Designing a minibinder against the flagellar regulator FlaF

The target was the flagellar biosynthesis regulatory protein FlaF from Ahrensia sp. R2A130.

Target sequence: MIMGQFGYAETNANSGKAARAGERALLRQSIDLLKLAKEQGTQSKAAVEAVYFTNRLWTAFIEDLGGEENRLEPTLRANLISIGISILRSTGRIREGDETAIDEIVEVSGIILDGLR

Starting binder: MTKEKLKEFFKKNPKVLKIFKRAYPYLDEDEIVELLLANKELIEDGKLSESGFKKIIRFIVDNAEEGDFSEEEEEESLEEFFKFFLNN

This is the structural model for those sequences.
């Protein structure tokens, strides 16, 4: 359970729904940090924090999606893993000063957030 | 949309398949086909918009390792794919 890295409880009969709610909250936090990073610029402390949080979040998501206990459909898992890898690469573009990478990650993250409902 | 129809499209448009293989380097053609059909189901169920699907695919392609095609060639190939895929 990826939410364990952030102190989220992993045990109960409805753990899939609770885990999804926690994943949505973390994804929303990533979006909020990235929006602040855009306001303050790619070289700001806010951008460093946004990239760090986003990278840790998606690394954890990818690890969970690759685990045998993940109950999502295999093709949906593969799609989310690919998106995650693309996000990790795109945060590298933020570190290099490319503000458009911020907008792209925010947009894609929003699409995923709507799908996690 | 069927698996056979999508595979036939890839045979007729090998550039498009090559772009998808670069975007999903850990998937074979059959797995890419199943992934795309699963996305089609999400669109039909209203859980993913057509524009959202296009944005996700373009994002993945844009952040993949560099391929053999120019940005214009990739965009043309993806537009041909989107026209085919979303209208069937």
């Amino acid at each position: 359970m990826i939410m364990g890295q952030f102190g989220y409880a992993e045990t109960n009969a409805n753990s899939g729904k609770a885990a999804r709610a926690g994943e949505r909250a973390l994804l929303r936090q990533s979006i909020d940090l990235l929006k602040l990073a855009k306001e303050q610029g790619t070289q700001s402390k806010a951008a460093v924090e946004a990239v760090y949080f986003t990278n840790r979040l998606w690394t954890a998501f990818i690890e969970d999606l690759g685990g045998e206990e993940n109950r999502l459909e295999p093709t949906l898992r593969a799609n989310l893993i690919s998106i995650g890898i693309s996000i990790l690469r795109s945060t590298g573009r933020i570190r290099e000063g490319d503000e458009t990478a911020i907008d792209e990650i925010v947009e894609v993250s929003g699409i995923i957030l709507d799908g996690l409902r | 949309m069927t698996k056979e129809k999508l595979k036939e499209f890839f045979k007729k448009n090998p550039k498009v398949l090559k772009i998808f293989k670069r975007a999903y380097p850990y998937l074979d053609e059959d797995e890419i086909v199943e992934l795309l059909l699963a996305n089609k189901e999400l669109i039909e169920d209203g859980k993913l918009s057509e524009s959202g699907f296009k944005k996700i695919i373009r994002f993945i392609v844009d952040n993949a390792e560099e391929g053999d095609f120019s940005e214009e060639e990739e965009e043309e190939s993806l537009e041909e794919f989107f026209k085919f895929f979303l209208n069937n």

All structures and binding changes described here are computational predictions, not experimental observations.

Step 1. The changes A38S and G52T replaced small binder residues that grazed the target's Thr75 and Ile111, respectively. The pair was predicted to be strongly deleterious, and no reliable binding pose emerged. Threonine may have crowded a spot suited to glycine, but such faint contacts offered no firm explanation. The starting design remained the template.

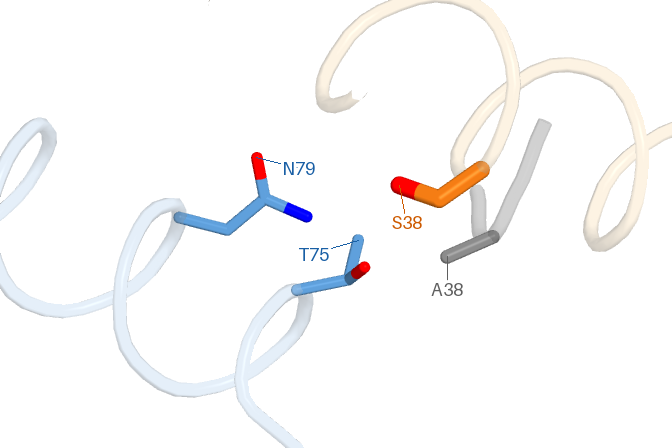
A38S near the target's Thr75 and Asn79, with the old side chain gray, the new one orange and target residues blue. Throughout, dashed lines are the polar contacts of just the one model drawn; a bond that most other predictions lack is treated as absent in the text.

Step 2. A64Q and E65Q altered a binder loop beside the target's Arg89, which Ala64 brushed and Glu65 held in a salt bridge. The variant scored below the template. Gln64 gained a hydrogen bond to Arg89, but Gln65 hardly reached it, and a few contacts shifted elsewhere. The neutral hydrogen bond probably did not repay the lost charge pair.

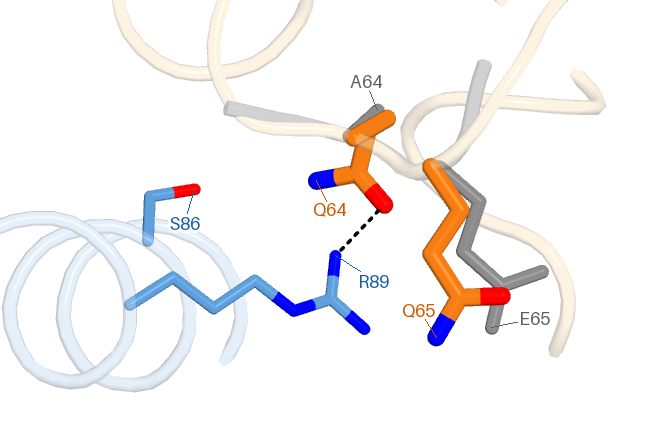
A64Q and E65Q with the target's Ser86 and Arg89.

Step 3. E34I replaced a glutamate at the fringe of the target's Thr75, while E65N removed the acid paired with its Arg89. These changes were expected to reduce affinity. Ile34 stayed peripheral and Asn65 only skimmed Arg89, making the missing salt bridge the likelier cause.

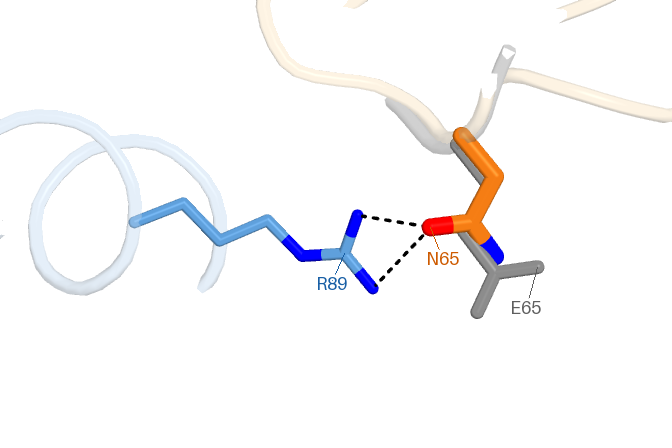
E65N beside the target's Arg89.

Step 4. Y24W enlarged a ring resting on the target's Ser82, and E65Q again neutralized the partner of its Arg89. The modelled interaction got weaker. Trp24 hydrogen-bonded to Ser82, but the binder's Tyr26 stopped packing there and the salt bridge disappeared. That bridge was a recurring suspect, although no step changed Glu65 alone.

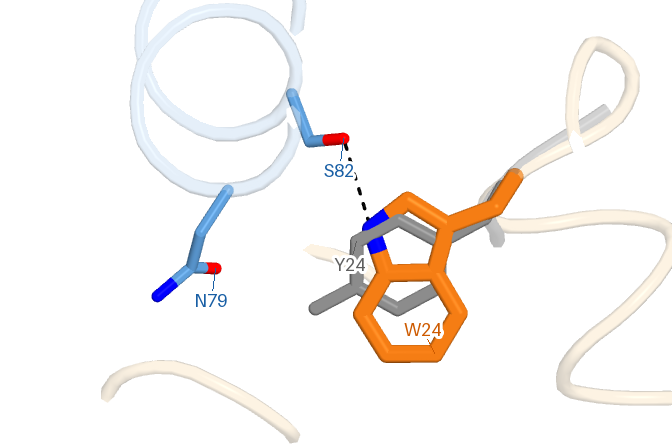
Y24W with the target's Asn79 and Ser82.

Step 5. L27Y changed a loop leucine in marginal contact with the target's Ala78, and I56R changed a helix 4 residue packed against its Ile83 and Ile111. The variant scored far below the template and could not be placed with confidence. A long, charged arginine plausibly clashed with those two nonpolar side chains, though Tyr27 may have contributed.

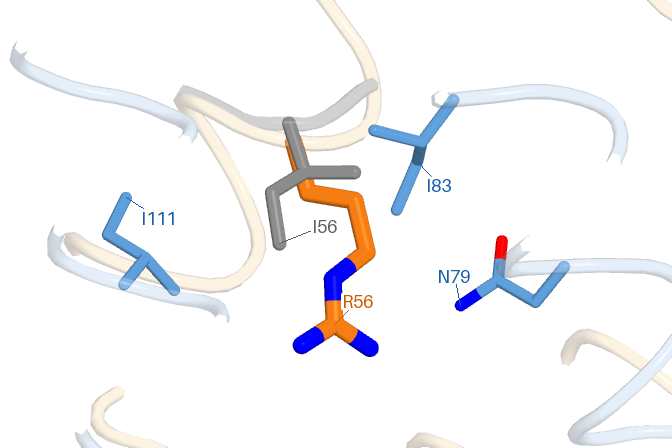
I56R overlaid on the template's pose, with the target's Asn79, Ile83 and Ile111.

Step 6. Y24K removed the ring lying on the target's Ser82, and L35V shortened a leucine covering its Ala78 and Asn79. Together they were predicted to destabilize the complex severely, leaving no trustworthy pose. Both may have cost packing, since lysine lacks a flat face and valine lacks leucine's reach.

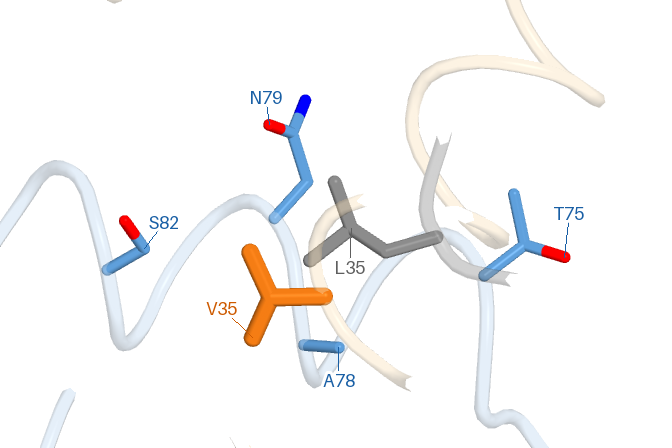
L35V with the target's Thr75, Ala78, Asn79 and Ser82.

Step 7. N39G deleted a side chain hydrogen-bonded to the target's Asn79, while L48I reshaped one just touching its Ile111. Affinity was expected to fall sharply, and the binder's position became uncertain. Losing the hydrogen bond seemed the more likely culprit, perhaps compounded by glycine loosening helix 3.

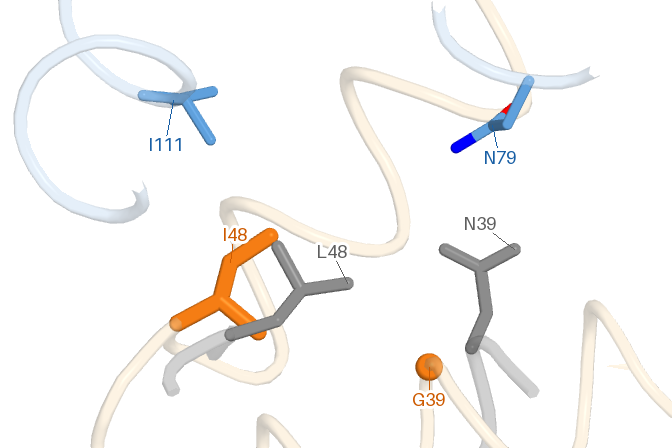
L48I and N39G with the target's Asn79 and Ile111.

Step 8. L35R and F59E introduced charges at two nonpolar positions. Leu35 had lain on the target's Ala78 and Asn79, and Phe59 had nestled among its Ser86, Ile87, Ser90, Glu104, Ile105 and Val108. The modelled interaction became much weaker, with no dependable pose. Glutamate probably suited that pocket poorly, because it would bury a charge among nonpolar groups and near another acid. Arg35 could have added to the damage.

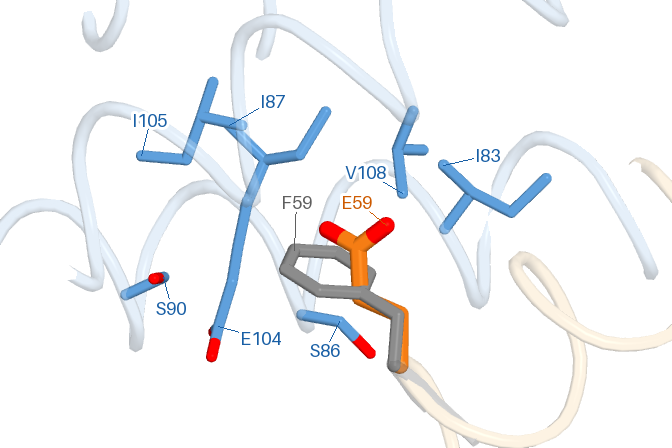
F59E overlaid on the template's pose, among the target's Ile83, Ser86, Ile87, Ser90, Glu104, Ile105 and Val108.

Step 9. L35Q put an amide where leucine met the target's Ala78 and Asn79, and I60L rearranged the side chain against its Ile83. The combination was predicted to be deleterious. Both new residues kept those partners, and the binder's Ala38 settled onto the target's Thr75, but binder Tyr26 lost its hydrogen bond and packing with target Ser82. A subtly poorer fit was possible, with no clear way to divide the blame.

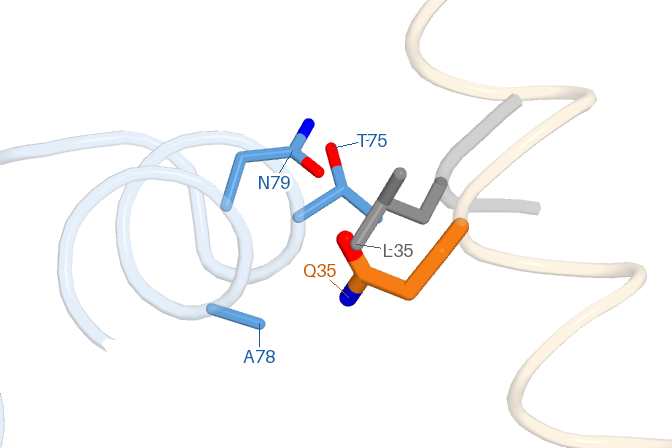
L35Q with the target's Thr75, Ala78 and Asn79.

Step 10. A23E and A64Y enlarged two alanines, the first without a steady target contact and the second grazing the target's Arg89. The variant was predicted to destabilize the complex greatly and yielded no convincing pose. The old contacts did not explain this, though crowding or a disturbed binder fold was conceivable.

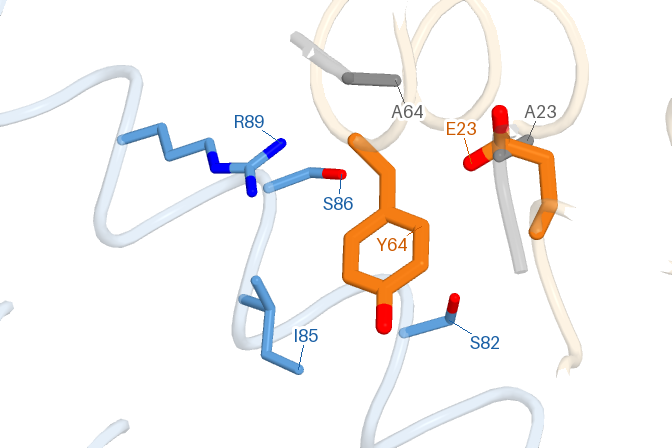
A64Y and A23E with the target's Ser82, Ile85, Ser86 and Arg89.

Step 11. I60N made a residue packed on the target's Ile83 polar, and D62K reversed the charge of one with no consistent partner. The pair was expected to enhance affinity. Asn60 hydrogen-bonded to the target's Ser86, while Lys62 packed against its Glu104 and formed a salt bridge with it. These gains apparently outweighed the lost Ile83 packing and the lysine's closeness to the target's positive Arg93, although their separate worth was unknown. This variant became the template.

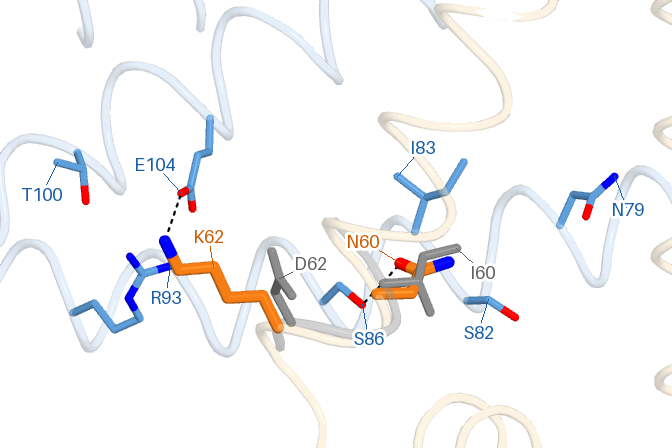
I60N and D62K with the target's Asn79, Ser82, Ile83, Ser86, Arg93, Thr100 and Glu104.

Step 12. N39A removed the amide bonded to the target's Asn79, and E65S replaced a glutamate that, in this template, only brushed its Arg89. The changes were predicted to be highly deleterious, and no credible pose was found. Alanine favors helices yet fared like glycine in step 7, which pointed toward the missing hydrogen bond. Both variants, however, carried a second change.

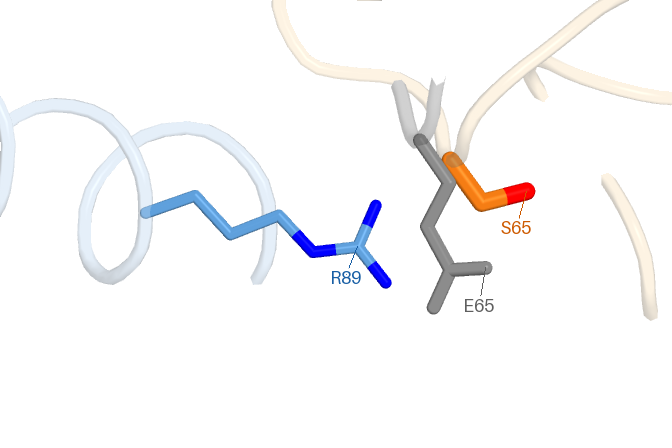
E65S near the target's Arg89.

Step 13. Y26N replaced a tyrosine that hydrogen-bonded to the target's Ser82 and packed on both Ser82 and Ile85. L42R replaced a leucine at the edge of the target's Asn79. The modelled interaction got stronger, and both changes entered the template. Asn26 only skimmed the target's Ile81 and Ser82, and Arg42 had no steady partner, so the contacts left the gain unexplained. Swapping exposed hydrophobic groups for polar ones may have helped.

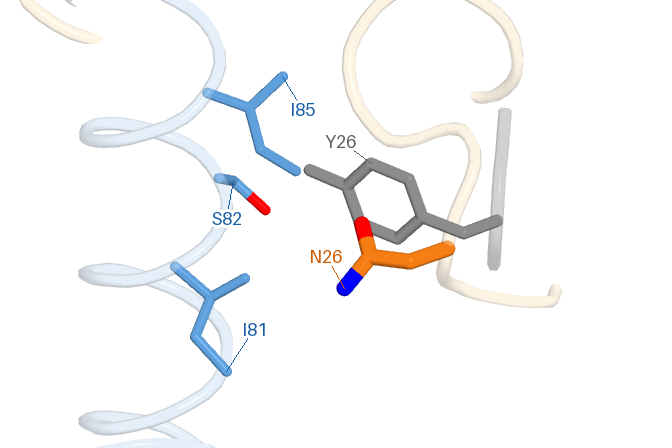
Y26N with the target's Ile81, Ser82 and Ile85.

Step 14. A38Y enlarged an alanine now packed on the target's Thr75, and L48V trimmed a leucine barely reaching its Ile111. The variant scored below the template. Tyr38 spanned the target's Thr75 and Leu76, and Val48 remained marginal, but the binder's Leu35 came off the target's Ala78. The bulky ring may have propped helix 3 away from the surface.

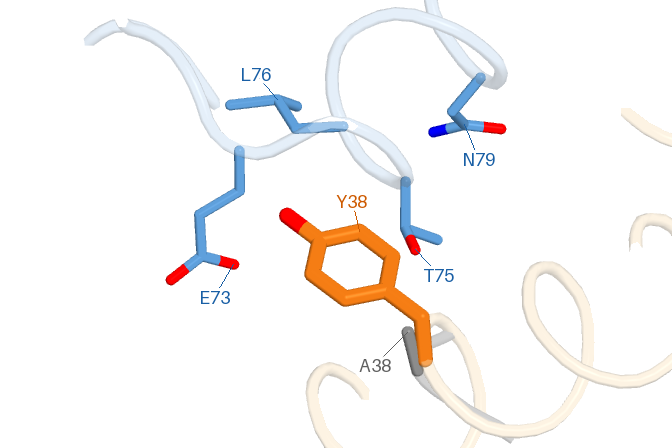
A38Y with the target's Glu73, Thr75, Leu76 and Asn79.

Step 15. I56V and N63S shortened two helix 4 residues. Ile56 had packed on the target's Ile83 and Ile111, while Asn63 had rested on its Ser86 and Ser90 and hydrogen-bonded to its Arg93. Affinity was expected to drop. Val56 kept both partners, and Ser63 stayed on Ser86 but hydrogen-bonded to Ser90 instead of Arg93. The binder's Asn26 also gained a bond to the target's Ser82. The shorter side chains probably filled the interface less well.

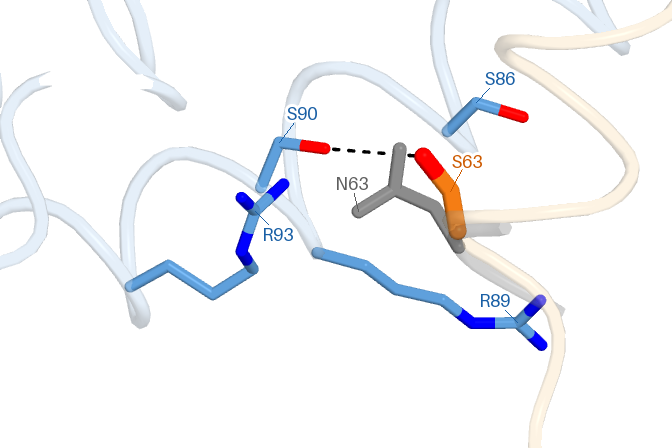
N63S with the target's Ser86, Arg89, Ser90 and Arg93.

Step 16. P25S and E66P took a proline out of one binder loop and put one into another, at positions without steady target contacts. The pair was predicted to be beneficial and was carried forward. Neither new residue engaged the target, but the binder's Arg42 gained a salt bridge with the target's Glu73. The effect was presumably indirect, perhaps through altered loop shape or stiffness.

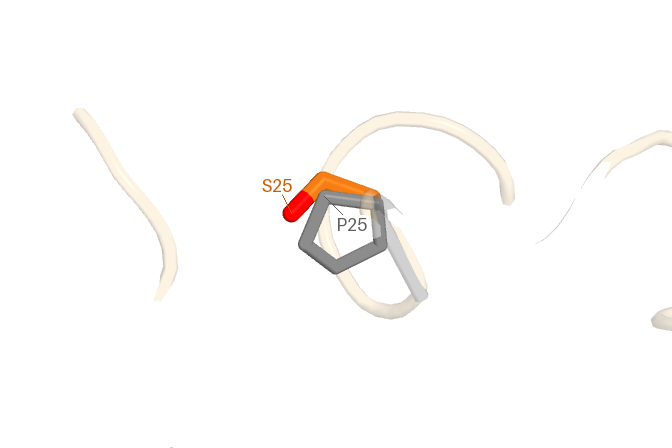
P25S, with no target residue close enough to be drawn.

The best design came from step 16 and carried P25S, Y26N, L42R, I60N, D62K and E66P. It had a confidently modelled interface and scored far above the starting binder.

Final binder: MTKEKLKEFFKKNPKVLKIFKRAYSNLDEDEIVELLLANKERIEDGKLSESGFKKIIRFNVKNAEPGDFSEEEEEESLEEFFKFFLNN

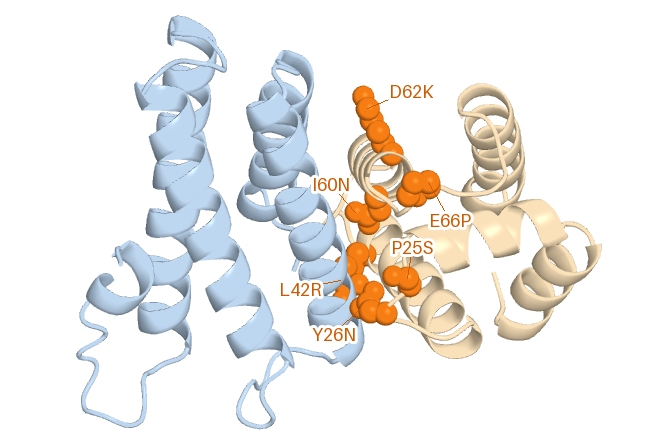
The whole final complex, with the target pale blue, the binder pale orange and side chains that differ from the start as orange spheres.

Since changes always came in pairs, the preferences at single positions were inferences. The predictions favored a nonpolar core on the binder's helix 4, with an aromatic Phe59 in the pocket lined by the target's Ile87, Ile105 and Val108, and a full-sized Ile56 against its Ile83 and Ile111. On helix 3, they favored Leu35 over the target's Ala78 and Asn79, a small Ala38 against its Thr75, and the Asn39 amide bonded to its Asn79. Binder Tyr24 covered target Ser82, while the ring at position 26 appeared dispensable.

Around that core, the favored design matched the target's polar groups. Binder Asn26, Asn60 and Asn63 hydrogen-bonded to target Ser82, Ser86 and Arg93, respectively. Binder Arg42, Lys55 and Lys62 paired with target Glu73, Glu107 and Glu104, and binder Glu65 with target Arg89.

The predictions argued against charges at binder positions 35, 56 and 59, bulky rings at 38 and 64, shorter side chains at 35, 39, 56 and 63, and loss of the acid at 65.